The binder covers a helical surface of 6,7-dimethyl-8-ribityllumazine synthase from Methanococcus maripaludis, where a phenylalanine and several methionines lie among charged side chains. Every structure and binding outcome here is computed rather than measured.

Target sequence: MVNLGFVIAEFNRDLTFMMEKMAEEHAEFLGANVSHKIMVPGSFDMPLAIKTLLQKDDIDAIVTIGCVIEGDTEHDEIVVQNAARKIADLSLDFGKPVALGIAGPGMTRMQAEDRIDYGKNAVEAAVKMVKRLKEIQ

Starting binder, a 79-residue minibinder: SNLKDLKLLGKYLLELANYDQAAEEGDEAAKEKAKEVEKKIEELAEKPFMRKFIEENREQLEIFYNTAREGFKRERARQ

Here is the predicted structure of the unmutated complex.
């Protein structure tokens, strides 16, 4: 059984709530267990929570869930890009998949309706990666 | 499937918030569109999984709707 940790952003919680519920339903469909969930303020705060969960022996992979709606500044893009780079480094450092379920940046709220399944897609990717890496170990 | 229905609920709540906010701002045609979306939500709620989900998560779904309305208000103010 694949054990997943969820790292979920409170920023745009209305959207990340729906993304989380779709991700949980898909994890159940795949027979994966969501053993840990951590809420973080925003995407910039994800790397520390991910590192903490990756240290646990019973975590096979991490699924990130975040949503960034277009704002007044360009900083949303920089924050998401920096978080993604740190997340990739953590995945390599610990040898465990960390799947990106972050919708945006640069989308309107109406565009978000097509992207609330990004968390579900990240669960799919995480479970696939755990299984495929086991085949080559 | 439950995943399809959850995605539809999210879609319909965003659409409802959009039309309700437009109607409050004077778009009379949006009132009829909001009624159509409400009916679709009621039809989703006839399914046992969706009925249970909506009842168990009522407060969060109201937050989803109200936050979406405020977001649409801000987006229109920028235009």
């Amino acid at each position: 059984m694949v054990n997943l940790g969820f790292v979920i952003a409170e920023f745009n919680r209305d959207l990340t709530f729906m993304m989380e519920k779709m991700a949980e339903e898909h994890a159940e469909f795949l027979g994966a267990n969501v053993s840990h969930k951590i809420m973080v303020p925003g995407s910039f705060d994800m790397p520390l929570a991910i590192k903490t969960l990756l240290q646990k022996d019973d975590i096979d992979a991490i699924v990130t869930i975040g949503c960034v709606i277009e704002g007044d500044t360009e900083h949303d893009e920089i924050v998401v890009q920096n978080a993604a780079r740190k997340i990739a480094d953590l995945s390599l450092d610990f040898g465990k998949p960390v799947a990106l379920g972050i919708a945006g940046p640069g989308m309107t709220r109406m565009q978000a309706e097509d992207r609330i399944d990004y968390g579900k897609n990240a669960v799919e990717a995480a479970v696939k990666m755990v299984k495929r890496l086991k085949e080559i170990q | 499937s439950n995943l399809k229905d959850l995605k539809l609920l999210g879609k319909y709540l965003l659409e409802l918030a959009n039309y309700d906010q437009a109607a409050e701002e004077g778009d009379e045609a949006a009132k009829e569109k909001a009624k159509e979306v409400e009916k679709k939500i009621e039809e989703l709620a006839e399914k046992p999984f969706m009925r249970k989900f909506i009842e168990e998560n009522r407060e969060q779904l109201e937050i989803f709707y109200n936050t979406a309305r405020e977001g649409f208000k801000r987006e229109r103010a920028r235009q």

Binder helix 1 runs past target M22, E25, E113 and D117, while helix 3 covers target D14, F17 and M18. Each variant changes the current lead, the best binder so far.

## Variant 1: N57F

N57F ranks about the same as the start and is not kept. In helix 3, asparagine already touches target F17. Phenylalanine also reaches target K21, but the broader contact brings no evident benefit.

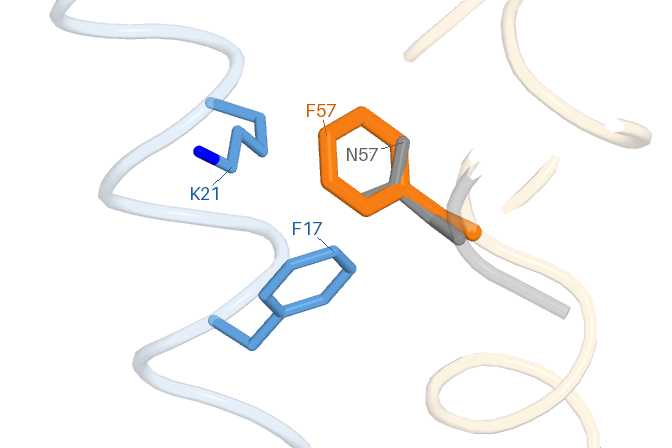
N57F beside target F17 and K21, with the old side chain gray, the new one orange and target residues blue. In every panel, a dashed line is a polar contact in that particular model; a bond that most other predictions lack is treated as absent in the text.

## Variant 2: L3E/K11R/L61M/A68Q

With L3E/K11R/L61M/A68Q, predicted affinity falls. Binder E3 adds a hydrogen bond to target H26 and a salt bridge to target K120, and binder Q68 hydrogen-bonds to target D14 and R109. However, binder R11 only grazes target E113, and binder K7 loses packing against target D114 and I116. The new polar bonds may not repay the cost of shedding water, though no single change can be blamed.

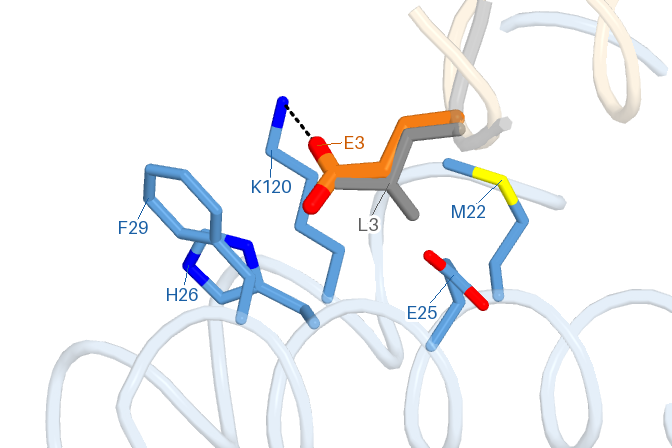
L3E among target M22, E25, H26, F29 and K120.

## Variant 3: L6K/K11I/E15W/T67W

L6K/K11I/E15W/T67W ranks far worse. Its placement on the target is too uncertain to read contacts from. Plausible liabilities are a charge where binder L6 lay against target M22, and two bulky tryptophans at the interface.

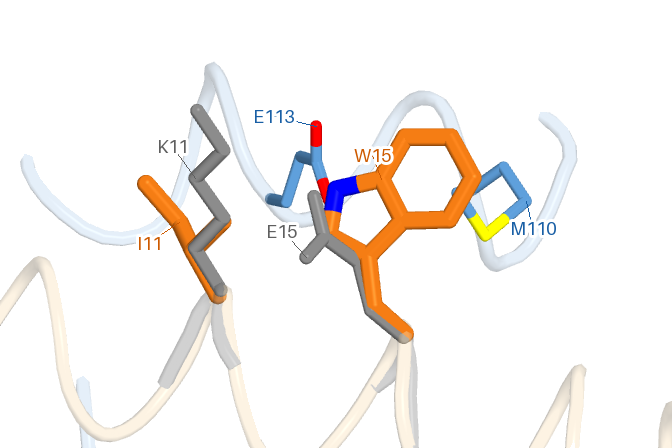
E15W and K11I, laid onto the earlier design's pose, near target M110 and E113.

## Variant 4: N18R

N18R leaves predicted affinity essentially unchanged, so the start remains the current lead. In helix 1, asparagine rests against target M110, whereas arginine merely brushes it and finds no salt-bridge partner.

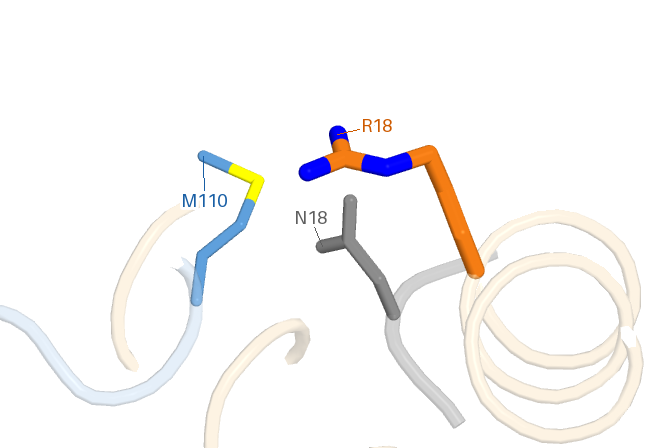
N18R beside target M110.

## Variant 5: F64M

F64M ranks better and becomes the current lead. This helix 3 position keeps target D14 and M18 but gives up target L15. Meanwhile, binder L6, L61 and A68 gain contact with target M18, F17 and D14, respectively. Flexible methionine may let its neighbors settle closer than the rigid ring allowed.

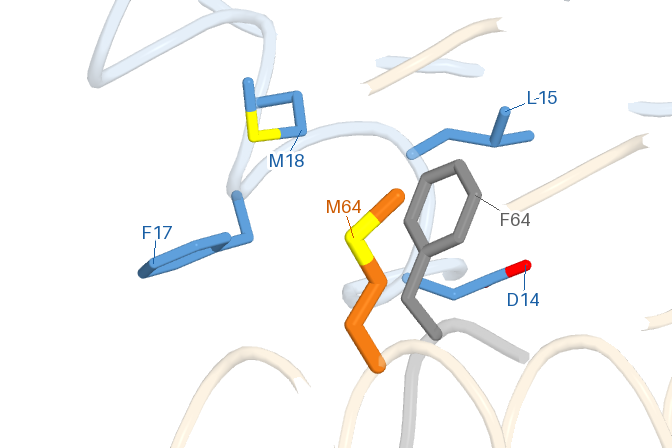
F64M with target D14, L15, F17 and M18.

## Variant 6: I63E

Predicted affinity rises with I63E, which is carried forward. Neither side chain at this helix 3 position steadily touches the target. Binder E75 gains packing against target R109, but the contacts do not clearly explain the improvement.

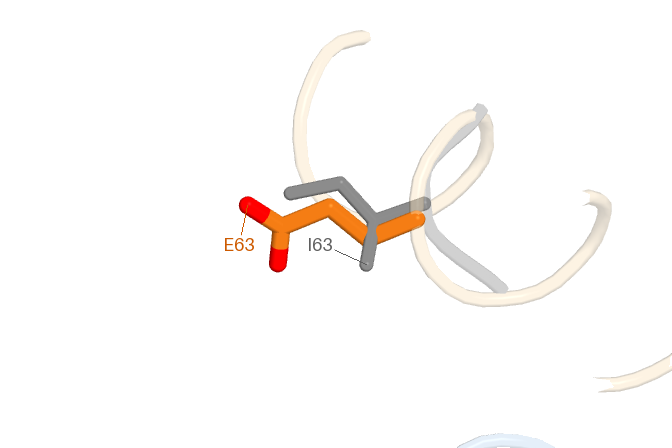
I63E, with no target residue close enough to draw.

## Variant 7: F53V

F53V underperforms severely in silico. From helix 3, the phenylalanine ring spans target F17, M18 and K21, while valine holds none of them. The shorter side chain probably leaves this largely hydrophobic patch poorly covered.

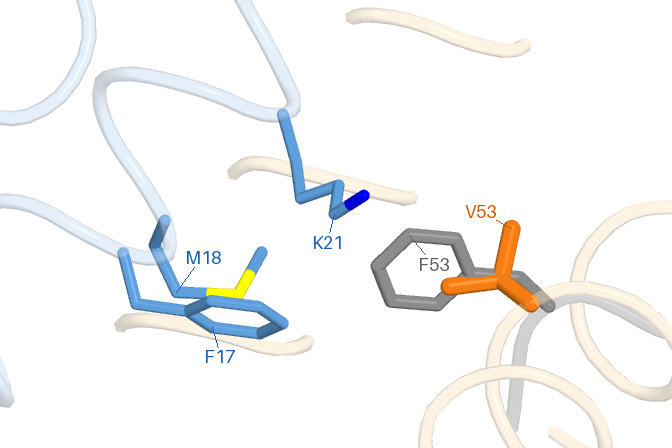
F53V opposite target F17, M18 and K21.

## Variant 8: K7I

Predicted affinity falls sharply with K7I. The helix 1 lysine touches target M22 and I116, hydrogen-bonds to the backbone of target D114 and forms a salt bridge with target D117. Isoleucine retains only target M22, and binder L3 loses target E25 and H26. Lost reach, lost polarity or branching near the backbone could each contribute.

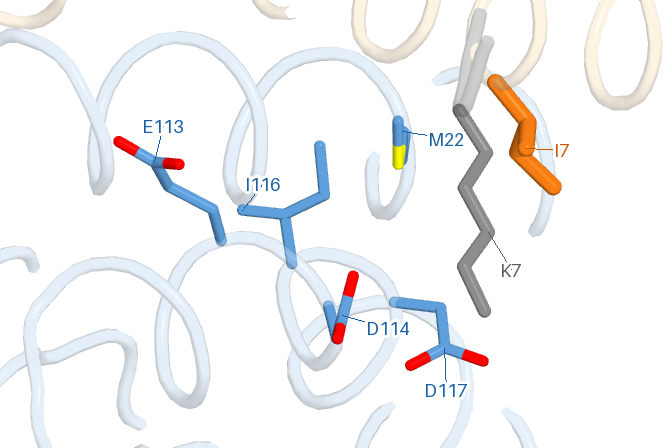
K7I with target M22, E113, D114, I116 and D117.

## Variant 9: A68N

A68N ranks far below the current lead. In helix 3, alanine sits against target D14. Asparagine trades that contact for a hydrogen bond to target R109, and binder K11 loses its salt bridge to target D114. Even a modestly larger side chain seems to disturb the fit.

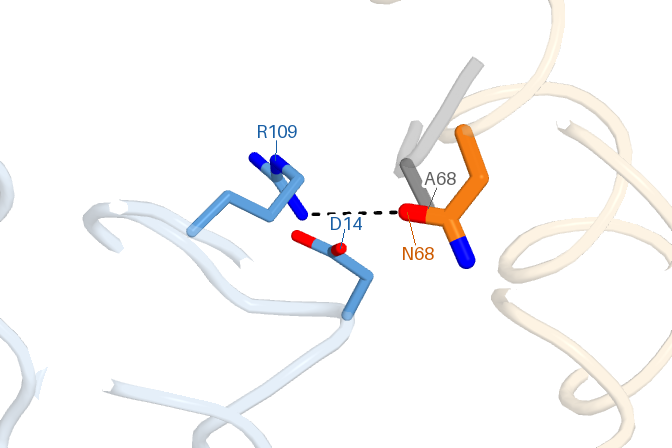
A68N near target D14 and R109.

## Variant 10: L6F/Q60H/A68G/R78S

L6F/Q60H/A68G/R78S ranks much worse. Binder F6 exchanges target M22 for K21, while binder H60 preserves contact with target F17. Binder G68 scarcely reaches target D14, and binder S78 lets go of target G71. Lost packing may be responsible, but the individual effects cannot be separated.

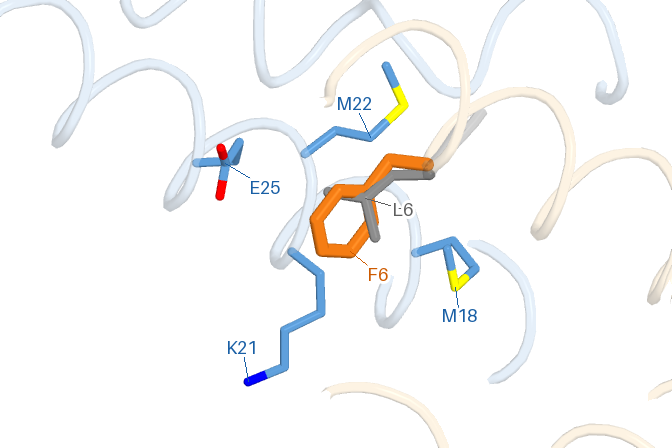
L6F among target M18, K21, M22 and E25.

## Variant 11: N18R

N18R, now alongside F64M/I63E, outperforms the current lead in silico and is kept. Where asparagine touched target M110, arginine forms a salt bridge with target E113, despite the nearby positive charge of target R109. The same change was neutral earlier, suggesting that the intervening changes help position it for pairing.

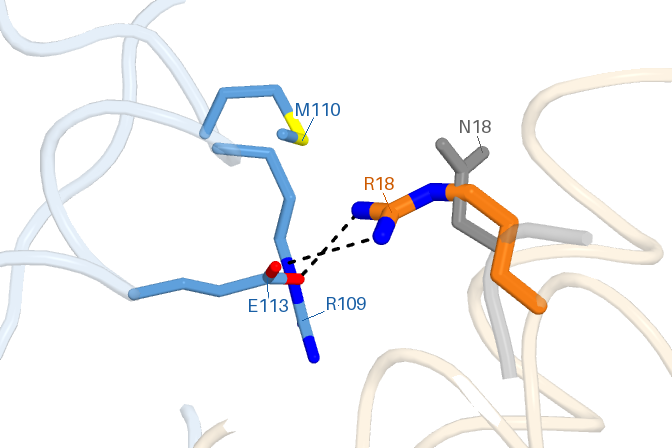
N18R with target R109, M110 and E113.

## Variant 12: N57F

N57F on this newer background makes no appreciable difference to predicted affinity and is set aside. The ring again touches target K21 as well as F17, while binder M64 loses target F17, perhaps offsetting the gain.

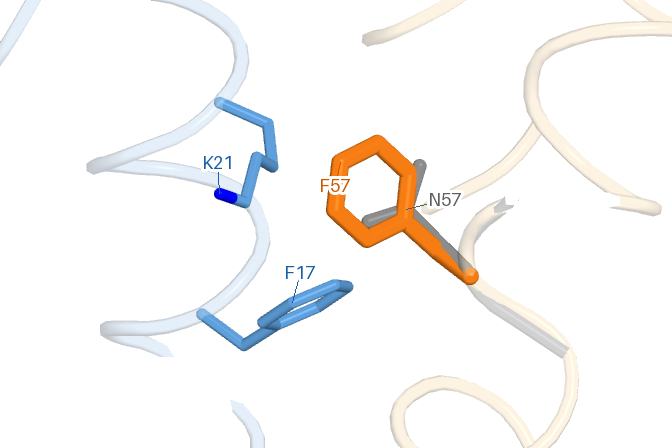
N57F next to target F17 and K21.

## Variant 13: L3N/E28P/A29G/T67I

Predicted affinity rises with L3N/E28P/A29G/T67I, and all four changes are carried forward. Where leucine offered only packing, binder N3 hydrogen-bonds to target E25 and the backbone of target M22. Binder I67 keeps target D14 and adds target R13. Binder P28 and G29 lie in a loop without steady target contact. The gain could come from either helix or from the loop's shape.

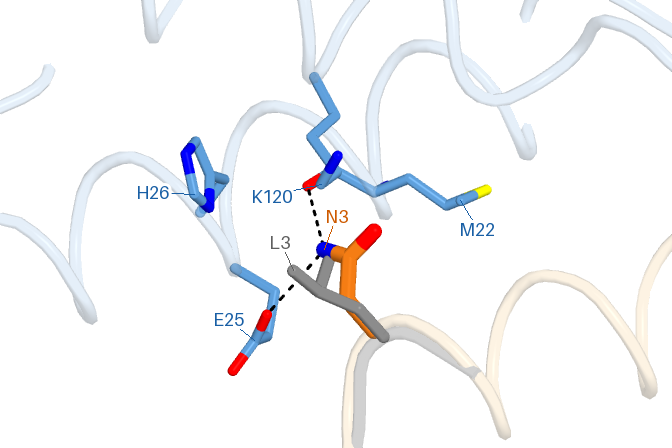
L3N among target M22, E25, H26 and K120.

## Variant 14: N2H/N3F/I67T/A68Y

N2H/N3F/I67T/A68Y underperforms by a wide margin in silico. Binder H2 still touches target E25, but binder F3 cannot make asparagine's hydrogen bonds, and binder T67 loses target R13. Binder Y68 leaves target D14 for R109 and E113, while binder K7 loses part of its hold. Added bulk may shift the helices, although no one change is isolated.

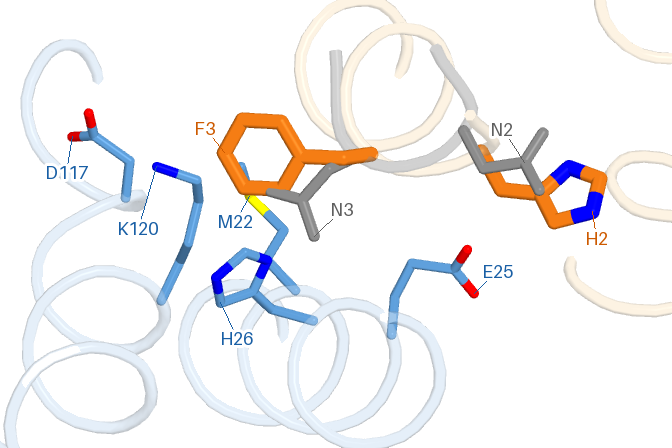
N3F and N2H with target M22, E25, H26, D117 and K120.

## Variant 15: I67V

I67V ranks roughly level with the current lead, which keeps isoleucine. Valine, one carbon smaller, holds target D14 but misses target R13, so that contact from helix 3 appears dispensable.

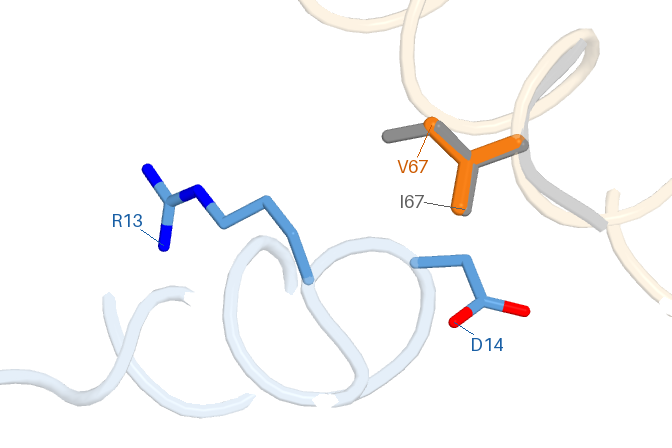
I67V beside target R13 and D14.

## Variant 16: K7E

Predicted affinity holds about steady with K7E, and lysine stays. Glutamate loses the backbone hydrogen bond and the salt bridge, and puts a like charge near target D117, yet it still touches target M22 and I116. Isoleucine lost target I116 in an earlier background, so reach and shape may matter more here than charge.

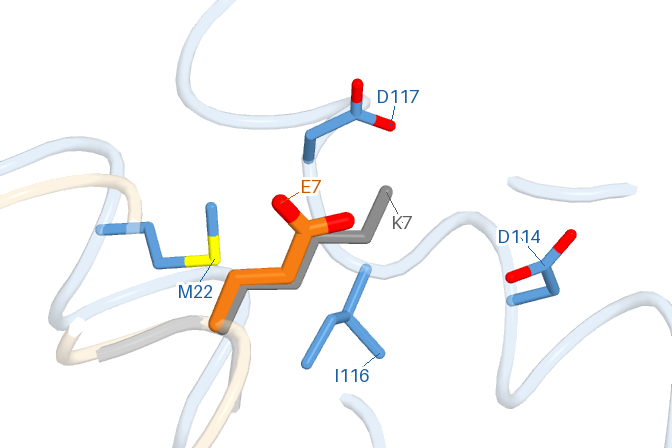
K7E with target M22, D114, I116 and D117.

## Variant 17: A68Y

A68Y alone ranks far worse. Alanine's packing against target D14 gives way to glancing contacts, and binder K11 and R18 lose their salt bridges to target D114 and E113. The ring probably does not fit, which may also help explain variant 14.

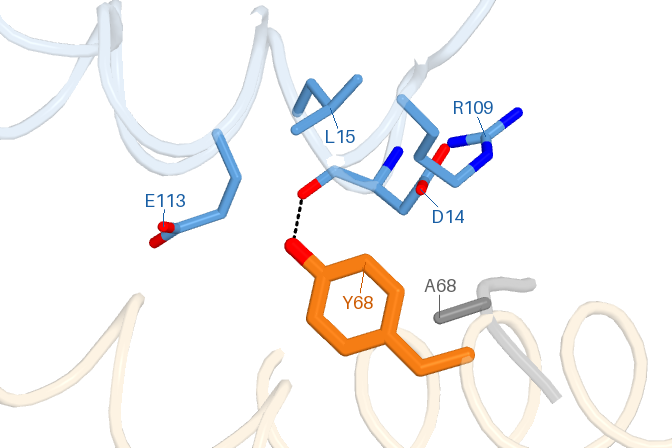
A68Y near target D14, L15, R109 and E113.

## What the target wants

The best design is variant 13, which carries L3N/N18R/E28P/A29G/I63E/F64M/T67I. It ranks far better than the start, with a confidently predicted interface.

Final sequence: SNNKDLKLLGKYLLELARYDQAAEEGDPGAKEKAKEVEKKIEELAEKPFMRKFIEENREQLEEMYNIAREGFKRERARQ

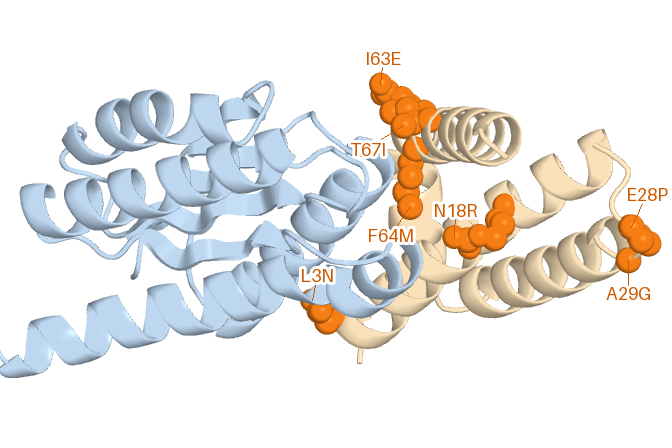
The final complex, with the target pale blue, the binder pale orange and side chains that differ from the start as orange spheres.

On binder helix 3, the predictions favor hydrophobic cover for target F17 and M18, with a large ring at position 53 and flexible methionine at 64. Beside target D14, they favor alanine at binder position 68 and accept isoleucine or valine at 67. Glutamate is preferred to isoleucine at 63, without direct contact.

On binder helix 1, they favor a long side chain unbranched near the backbone at position 7, reaching target M22 and I116, and arginine at 18 when it can pair with target E113. Binder N3, L6 and K11 supply hydrogen bonds, packing and a salt bridge, though none is tested alone.

The predictions argue against shrinking binder F53, placing isoleucine at 7 or enlarging binder A68. Throughout, a new contact has to be weighed against those its neighbors lose.